# Mutating a minibinder against a HeH/LEM domain-containing protein

A tyrosine sits on a helix of the target, in a binding site otherwise made of strands and loops. The target is the HeH/LEM domain-containing protein of Glaesserella parasuis, and its designed partner is a 74-residue minibinder. All structures and binding effects described here are computed, and none has been measured.

Target sequence: MQLIYTTQTTGFEPHKHYRNPLYFEKAESKVTDVVIYGDFPKIAQAYQSLGVKVQWVDEQSDKKPLDKMTVPELTTALKALNVEIPQGAKKDELIALLKQAEGGDNDPERTNG

Starting binder sequence: GPLIKIIINVDSLDAEEEVHELAEKYNVEVISLQIGPYIFRVNIYIKKRYLKKKVKRELEKLAKKYGFKFIILD

Modelled complex:
Amino acid sequence: MQLIYTTQTTGFEPHKHYRNPLYFEKAESKVTDVVIYGDFPKIAQAYQSLGVKVQWVDEQSDKKPLDKMTVPELTTALKALNVEIPQGAKKDELIALLKQAEGGDNDPERTNG
Amino acid sequence: GPLIKIIINVDSLDAEEEVHELAEKYNVEVISLQIGPYIFRVNIYIKKRYLKKKVKRELEKLAKKYGFKFIILD
Repeated sequence: MQLIYTTQTTGFEPHKHYRNPLYFEKAESKVTDVVIYGDFPKIAQAYQSLGVKVQWVDEQSDKKPLDKMTVPELTTALKALNVEIPQGAKKDELIALLKQAEGGDNDPERTNG
Repeated sequence: GPLIKIIINVDSLDAEEEVHELAEKYNVEVISLQIGPYIFRVNIYIKKRYLKKKVKRELEKLAKKYGFKFIILD
């Protein structure tokens, strides 16, 4: 079983086992490999000591509430998703585009629908 | 099309695994999230309405086995 340690609050993929690193106390059993988003060396060391493969991702994707993101942050996120930004787009329009690109309906836990 | 969502809170890794196995058996989507140090939320998403009763019956067996409850949003 692969575990994904992430602080993200949206964009979860089906058939994945997500963990919140802020709740970490000890390594879980029956784990084949872990992916860690962010700087959590206690988690990495715990799994490495069990011979579990650990993949670190240095860049932590910390998804703020969209209304608290700045225009540059929204623009960067849209560019990372290859979304074309209309000329003169306002913050509310950037938020709507980002919600749409991330599968933004009323279920924040899914990537699609 | 409307999705049927089932919300399950479990405090056992074995329960989490069996709910995932159930989701694979019926080819329905499942996401596991950690919502506390020992508590996992397992969400099942069903697109085909005829699967609702089959999945519900299997979940009732697991719920009795592990002592968890679930909510269906339809």

In the starting model, the binder's second strand makes backbone hydrogen bonds with target His15, Lys16 and Tyr18 before reaching that tyrosine, Tyr23. Its first helix and other strands add salt bridges on either side.

## I31V and L33K

Is the predicted effect of I31V and L33K on affinity positive, negative or null? Positive, and both mutations are carried forward.

On the binder's second strand, Val31 keeps the isoleucine's contacts with target Phe12 and Pro14, but trades Glu13 and Tyr18 for Arg110. Binder Lys33 still leans on target Phe12, presumably through its hydrocarbon stem, while giving up Tyr18 and Glu109. These contacts do not readily explain the gain.

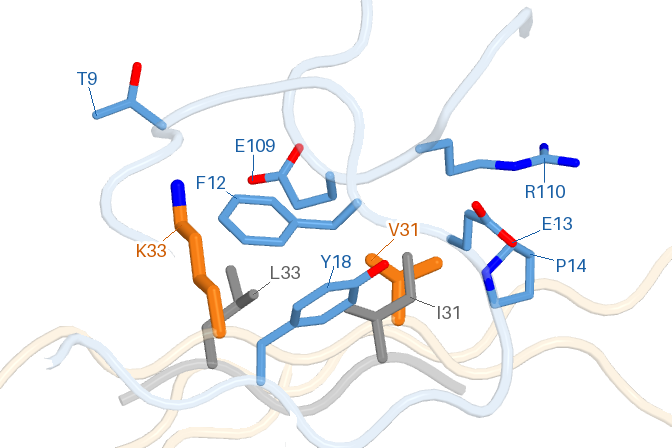
I31V and L33K near target Phe12, Pro14, Tyr18 and Arg110, with old side chains gray, new ones orange and target residues blue. Here and below, any dashes link polar atoms that lie close in one sampled model; the discussion ignores those that don't recur across predictions.

## V31I and Q34I

Is the variant with V31I and Q34I predicted to bind better than the best design so far? No, it is expected to be a far poorer binder.

It cannot be placed reliably on the target. Binder Gln34 lies against target Arg19 and Tyr23 and hydrogen-bonds to the Asn20 backbone, a bond no isoleucine side chain can make. Since the starting binder accommodates Ile31, Q34I is the likelier cause.

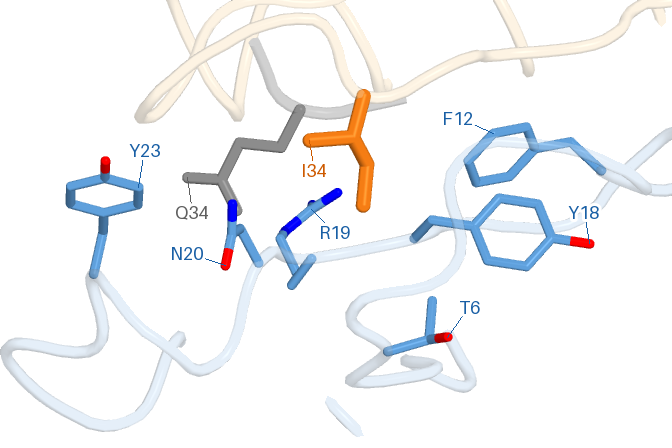
Q34I beside target Arg19, Asn20 and Tyr23.

## H20Y and Q34F

What happens to predicted binding when H20Y and Q34F are introduced? It decreases sharply.

No dependable complex emerges. His20, on the binder's first helix, rests against target His15 and His17, where tyrosine may be too long. Phenylalanine lacks the hydrogen-bonding amide of binder Gln34, so either mutation could be responsible.

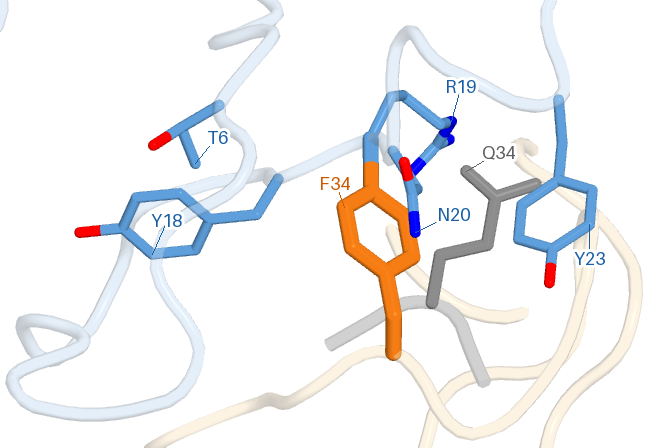
Q34F among target Tyr18, Arg19, Asn20 and Tyr23.

## E16M and G36M

Do E16M and G36M have a positive, negative or null effect on computed affinity? A negative one.

Glu16, on the binder's first helix, hydrogen-bonds to target His17 and forms a salt bridge with Arg19, whereas uncharged methionine only grazes the arginine. Binder Met36 brushes target Tyr23 just as glycine does, and binder His20 loses touch with target His15. The missing polar contacts plausibly explain the decline.

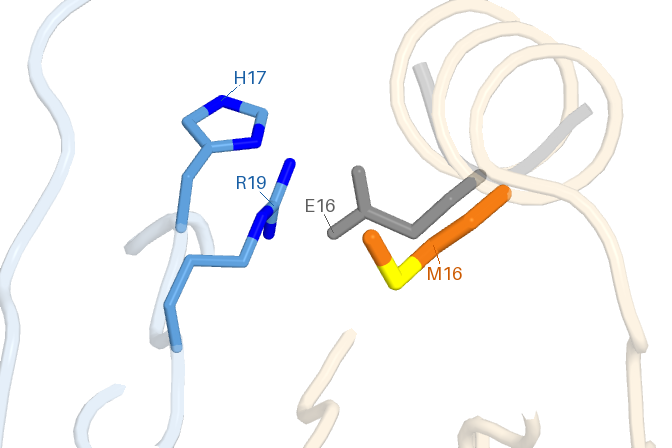
E16M beside target His17 and Arg19.

## S32T and Q34L

Do S32T and Q34L make a better predicted binder than the best design so far? No, a much poorer one.

The variant's position on the target is uncertain. Binder Ser32 only skims target Phe12, Lys16 and Tyr18, and threonine preserves its hydroxyl. Leucine approaches the size of binder Gln34 without its polarity, which suggests that filling the space is not enough.

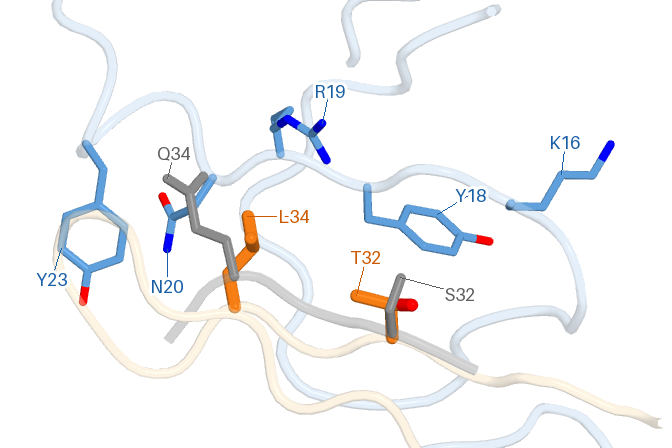
Q34L and S32T, laid onto the earlier design's pose, near target Lys16, Tyr18, Asn20 and Tyr23.

## L3E, A23H and E24Y

How does modelled binding respond to L3E, A23H and E24Y? It decreases.

Glu3, in a binder loop, gains a salt bridge with target Arg110. On the binder's first helix, His23 turns a faint contact with target His15 into packing and a hydrogen bond, while Tyr24 finds no lasting partner. Target His15 also meets binder Glu29, but loses its hydrogen bond to the binder's Val28 backbone and its packing with Val30. The new contacts may displace more useful ones.

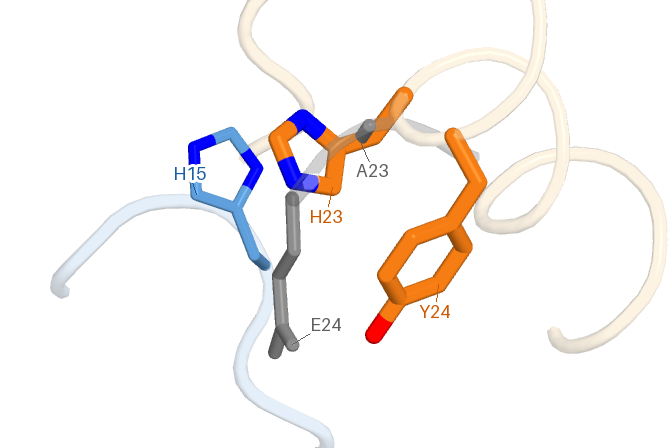
A23H and E24Y beside target His15.

## E29W and Q34F

Is the expected effect of E29W and Q34F on affinity positive, negative or null? Strongly negative.

The model settles on no clear arrangement. Glu29, on the binder's second strand, touches target Pro14 and pairs with Arg110. Tryptophan removes that charge while Q34F removes an amide, and both losses may matter.

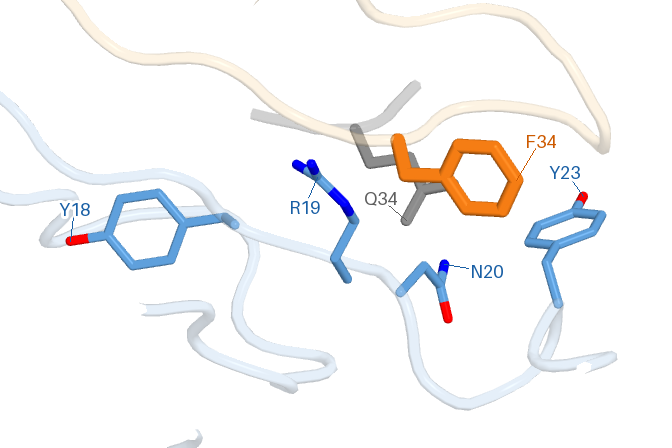
Q34F near target Arg19, Asn20 and Tyr23.

## L13K, E29H and Q34F

Is the variant with L13K, E29H and Q34F expected to bind better than the best design so far? No, it is predicted to be far weaker.

Binder Leu13, on the first helix, contacts target Glu28, so lysine could in principle form a salt bridge, but there is no trustworthy complex to show one. Losing binder Glu29 and Gln34 probably outweighs any such benefit.

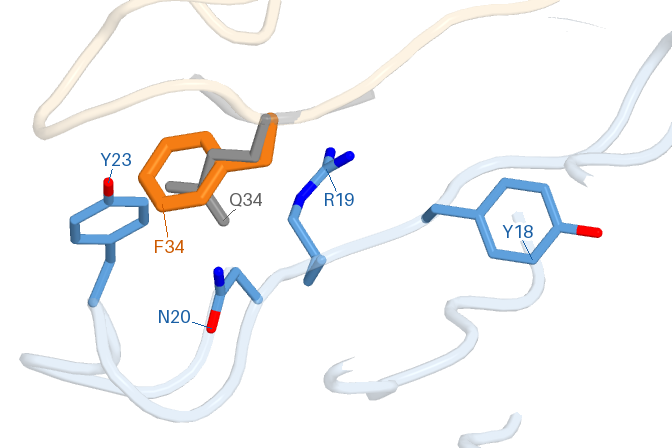
Q34F, laid onto the earlier design's pose, with target Tyr18, Arg19, Asn20 and Tyr23.

## V30P and V31E

What becomes of predicted binding with V30P and V31E? It falls steeply.

The binder has no well-defined placement. Its Val30 makes a backbone hydrogen bond with target His15, and proline, lacking a backbone NH, tends to disrupt strand pairing. Binder Glu31 would also bring a charge beside the nonpolar target residues Phe12 and Pro14.

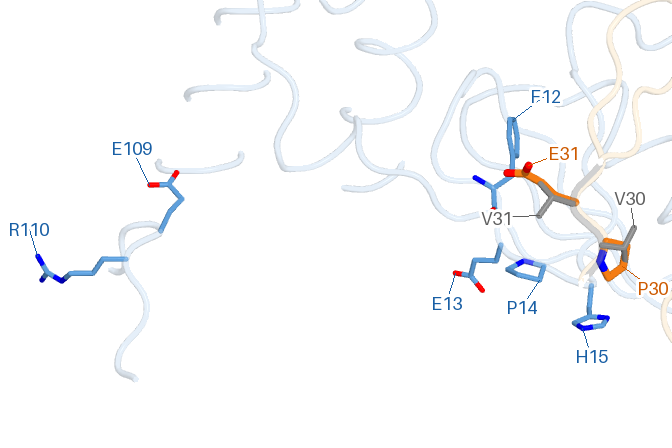
V31E and V30P near target Phe12, Pro14 and His15.

## H20W and N43R

Is the computed effect of H20W and N43R on affinity favorable, unfavorable or null? Very unfavorable.

The bound geometry is unresolved. Asn43, on the binder's third strand, has no persistent target contact to lose. Tryptophan at binder position 20 may crowd target His15 and His17, although the added arginine could also do harm.

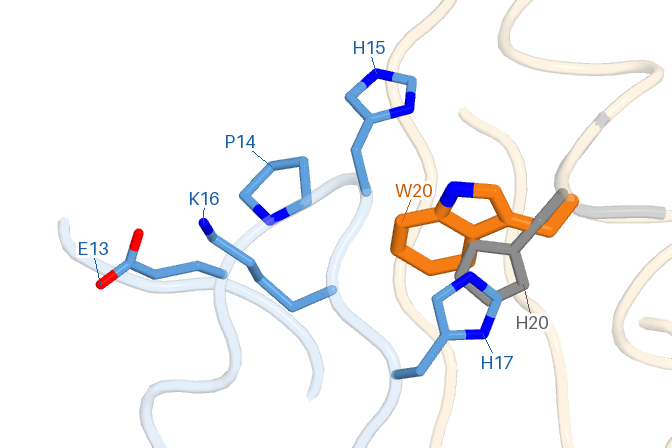
H20W, laid onto the earlier design's pose, beside target His15, Lys16 and His17.

## V31K and Y38S

Do V31K and Y38S improve on the predicted binding of the best design so far? No, they weaken it greatly.

No reliable docking is found. Lysine would put a charge where binder Val31 meets target Phe12, Pro14 and the positive Arg110. In a binder loop, serine is probably too short to replace Tyr38, which lies against target Glu25 and hydrogen-bonds to it.

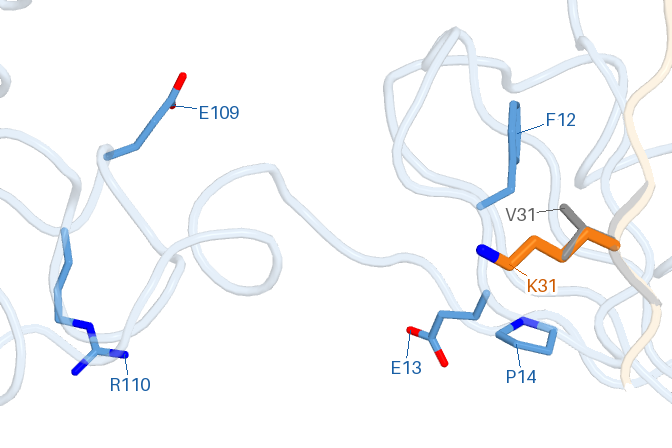
V31K near target Phe12, Pro14 and Arg110.

## V30A and I35L

If V30A and I35L go in, what happens to modelled binding? It decreases greatly.

The resulting complex is too uncertain to read. Alanine can keep the backbone bond of binder Val30 but offers target His15 less surface. Binder Ile35 only grazes target Tyr23. Both mutations remove beta-branched side chains, which favor strands, so the second strand itself may suffer.

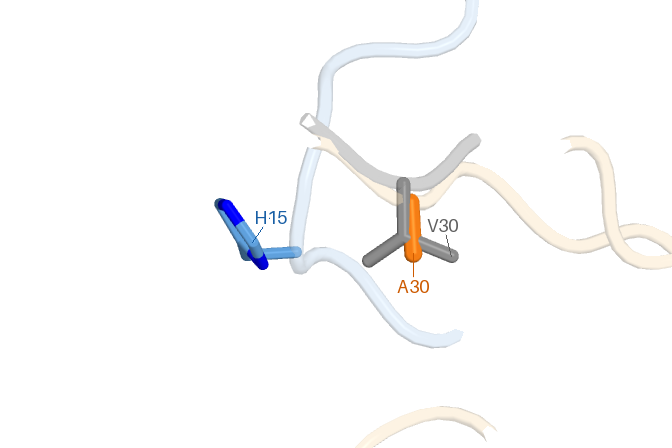
V30A beside target His15.

## Y38H and N43Y

Are Y38H and N43Y positive, negative or null for predicted affinity? Strongly negative.

The variant finds no convincing seat on the target. Histidine may not reach target Glu25 as binder Tyr38 does, and tyrosine adds bulk at binder position 43, which otherwise makes no sustained contact. Their effects cannot be separated.

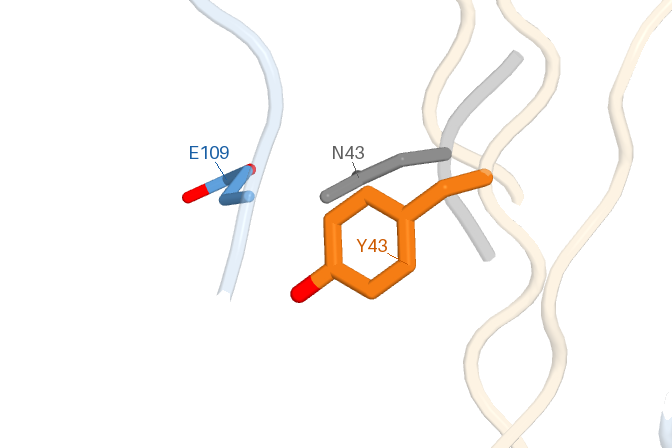
N43Y near target Glu109.

## L13I, I39T and F40I

Is the variant with L13I, I39T and F40I a better predicted binder than the best design so far? Yes, by a large margin, and all three mutations are carried forward.

Binder Ile13 meets target Met1, where the leucine meets Glu28. On the binder's third strand, Ile40 keeps the contact with target Arg19, and position 39 remains outside the interface.

The whole binder shifts. Its Ser32 and Gln34 gain backbone hydrogen bonds with target Tyr18, and its His20 gains a hydrogen bond to target His17. In exchange, binder Val28 and Val31 release target His15 and Pro14, respectively. Improved strand pairing may explain the gain, but no single mutation can be credited.

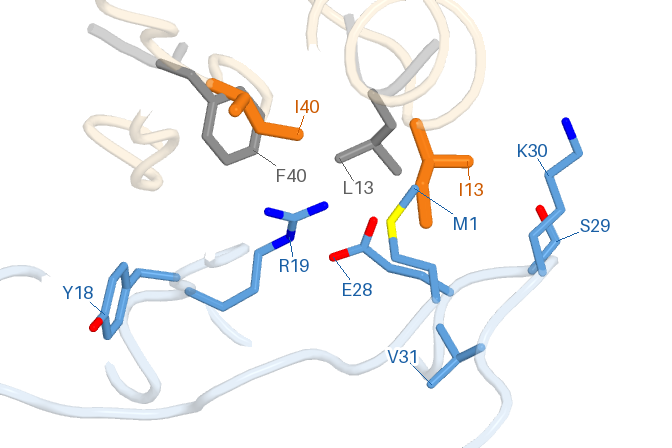
L13I and F40I with target Met1, Arg19 and Glu28.

## V30A and Q34Y

What do V30A and Q34Y do to computed binding? They reduce it sharply.

The model cannot position this variant with confidence. Alanine again trims the side chain facing target His15. Tyrosine can hydrogen-bond, but its long, rigid ring probably cannot reproduce the fit of binder Gln34 against the target's Asn20 backbone.

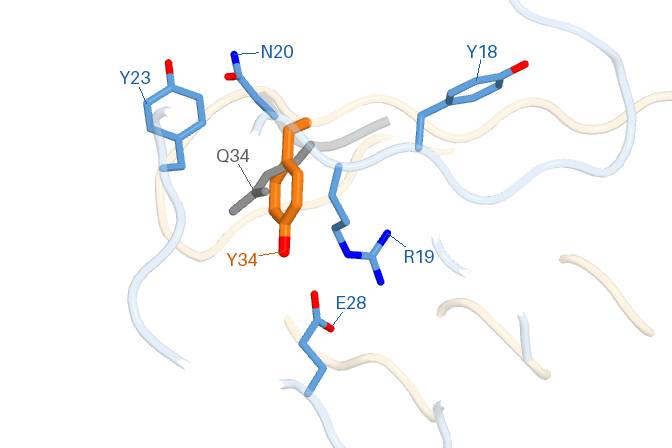
Q34Y, laid onto the earlier design's pose, near target Arg19, Asn20 and Tyr23.

## E17Y, H20N and Q34V

Is the modelled effect of E17Y, H20N and Q34V on affinity positive, negative or null? Heavily negative.

No clear binding mode remains, and each mutation could contribute. Glu17, on the binder's first helix, touches target Met1 and forms a salt bridge with Lys30 that tyrosine cannot make. Asparagine removes the ring lying against target His15 and His17, and valine lacks the reach and amide of binder Gln34.

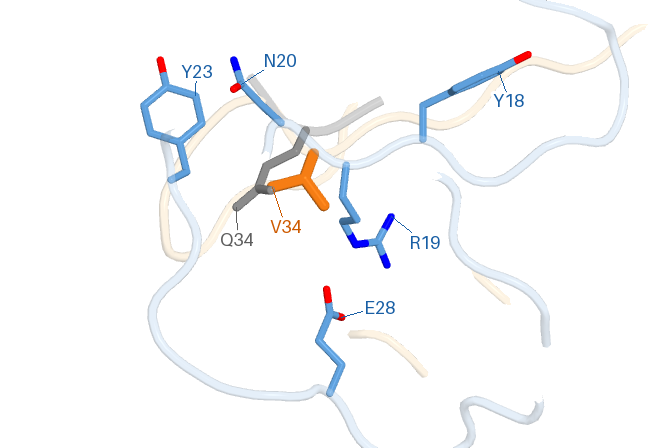
Q34V, laid onto the earlier design's pose, with target Tyr18, Arg19, Asn20 and Tyr23.

## V19I and K33F

Do V19I and K33F give a better predicted binder than the best design so far? Yes, and both mutations are kept.

Binder Phe33 retains the contact with target Phe12 and adds Pro108, both natural partners for an aromatic ring. Target Arg110 gains a salt bridge with binder Glu29 and packing with binder Tyr45, though it also nears the binder's like-charged Lys47. Position 19, on the binder's first helix, stays off the interface, so K33F is the likelier contributor, although it is not tested alone.

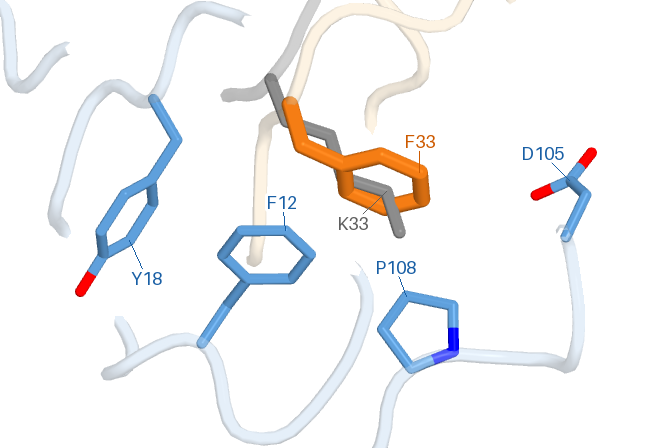
K33F beside target Phe12, Tyr18 and Pro108.

## The design with L13I, V19I, I31V, K33F, I39T and F40I

This variant is the best overall. It is predicted to bind far better than the starting design, and its interface is modelled with confidence.

Final binder sequence: GPLIKIIINVDSIDAEEEIHELAEKYNVEVVSFQIGPYTIRVNIYIKKRYLKKKVKRELEKLAKKYGFKFIILD

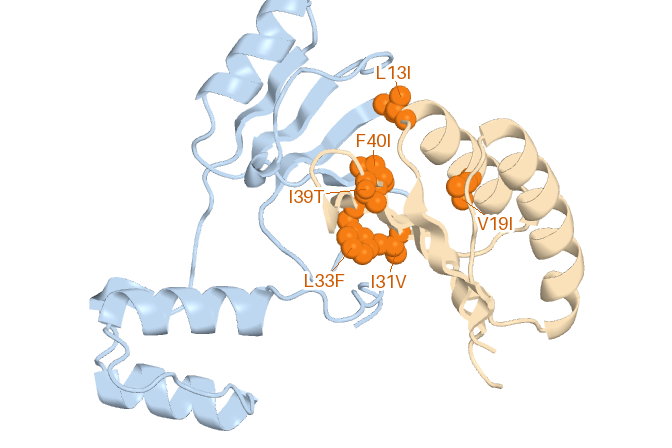
The whole final complex, with the target pale blue, the binder pale orange and side chains that differ from the start as orange spheres.

The predictions favor a binder whose second strand pairs with the target backbone from His15 to Tyr18. Along that strand they favor valine at 30 against target His15, a small nonpolar residue at 31 and an aromatic one at 33 against target Phe12, and glutamine at 34 among target Arg19, Asn20 and Tyr23. Every variant that replaces Gln34 is predicted to bind far worse, though each also carries other mutations.

Around the strand, the favored binder has glutamates at 16, 17 and 29 facing target Arg19, Lys30 and Arg110, respectively. It keeps His20 against target His15 and His17 and Tyr38 against target Glu25, with isoleucines at 13 and 40 meeting target Met1 and Arg19.

Because the mutations come in groups, what to avoid is also an inference. The predictions disfavor variants with proline or alanine at binder position 30, a charge at 31, or larger residues at 20 and 43, as well as those that gain contacts at the edge while weakening the central strand's hold.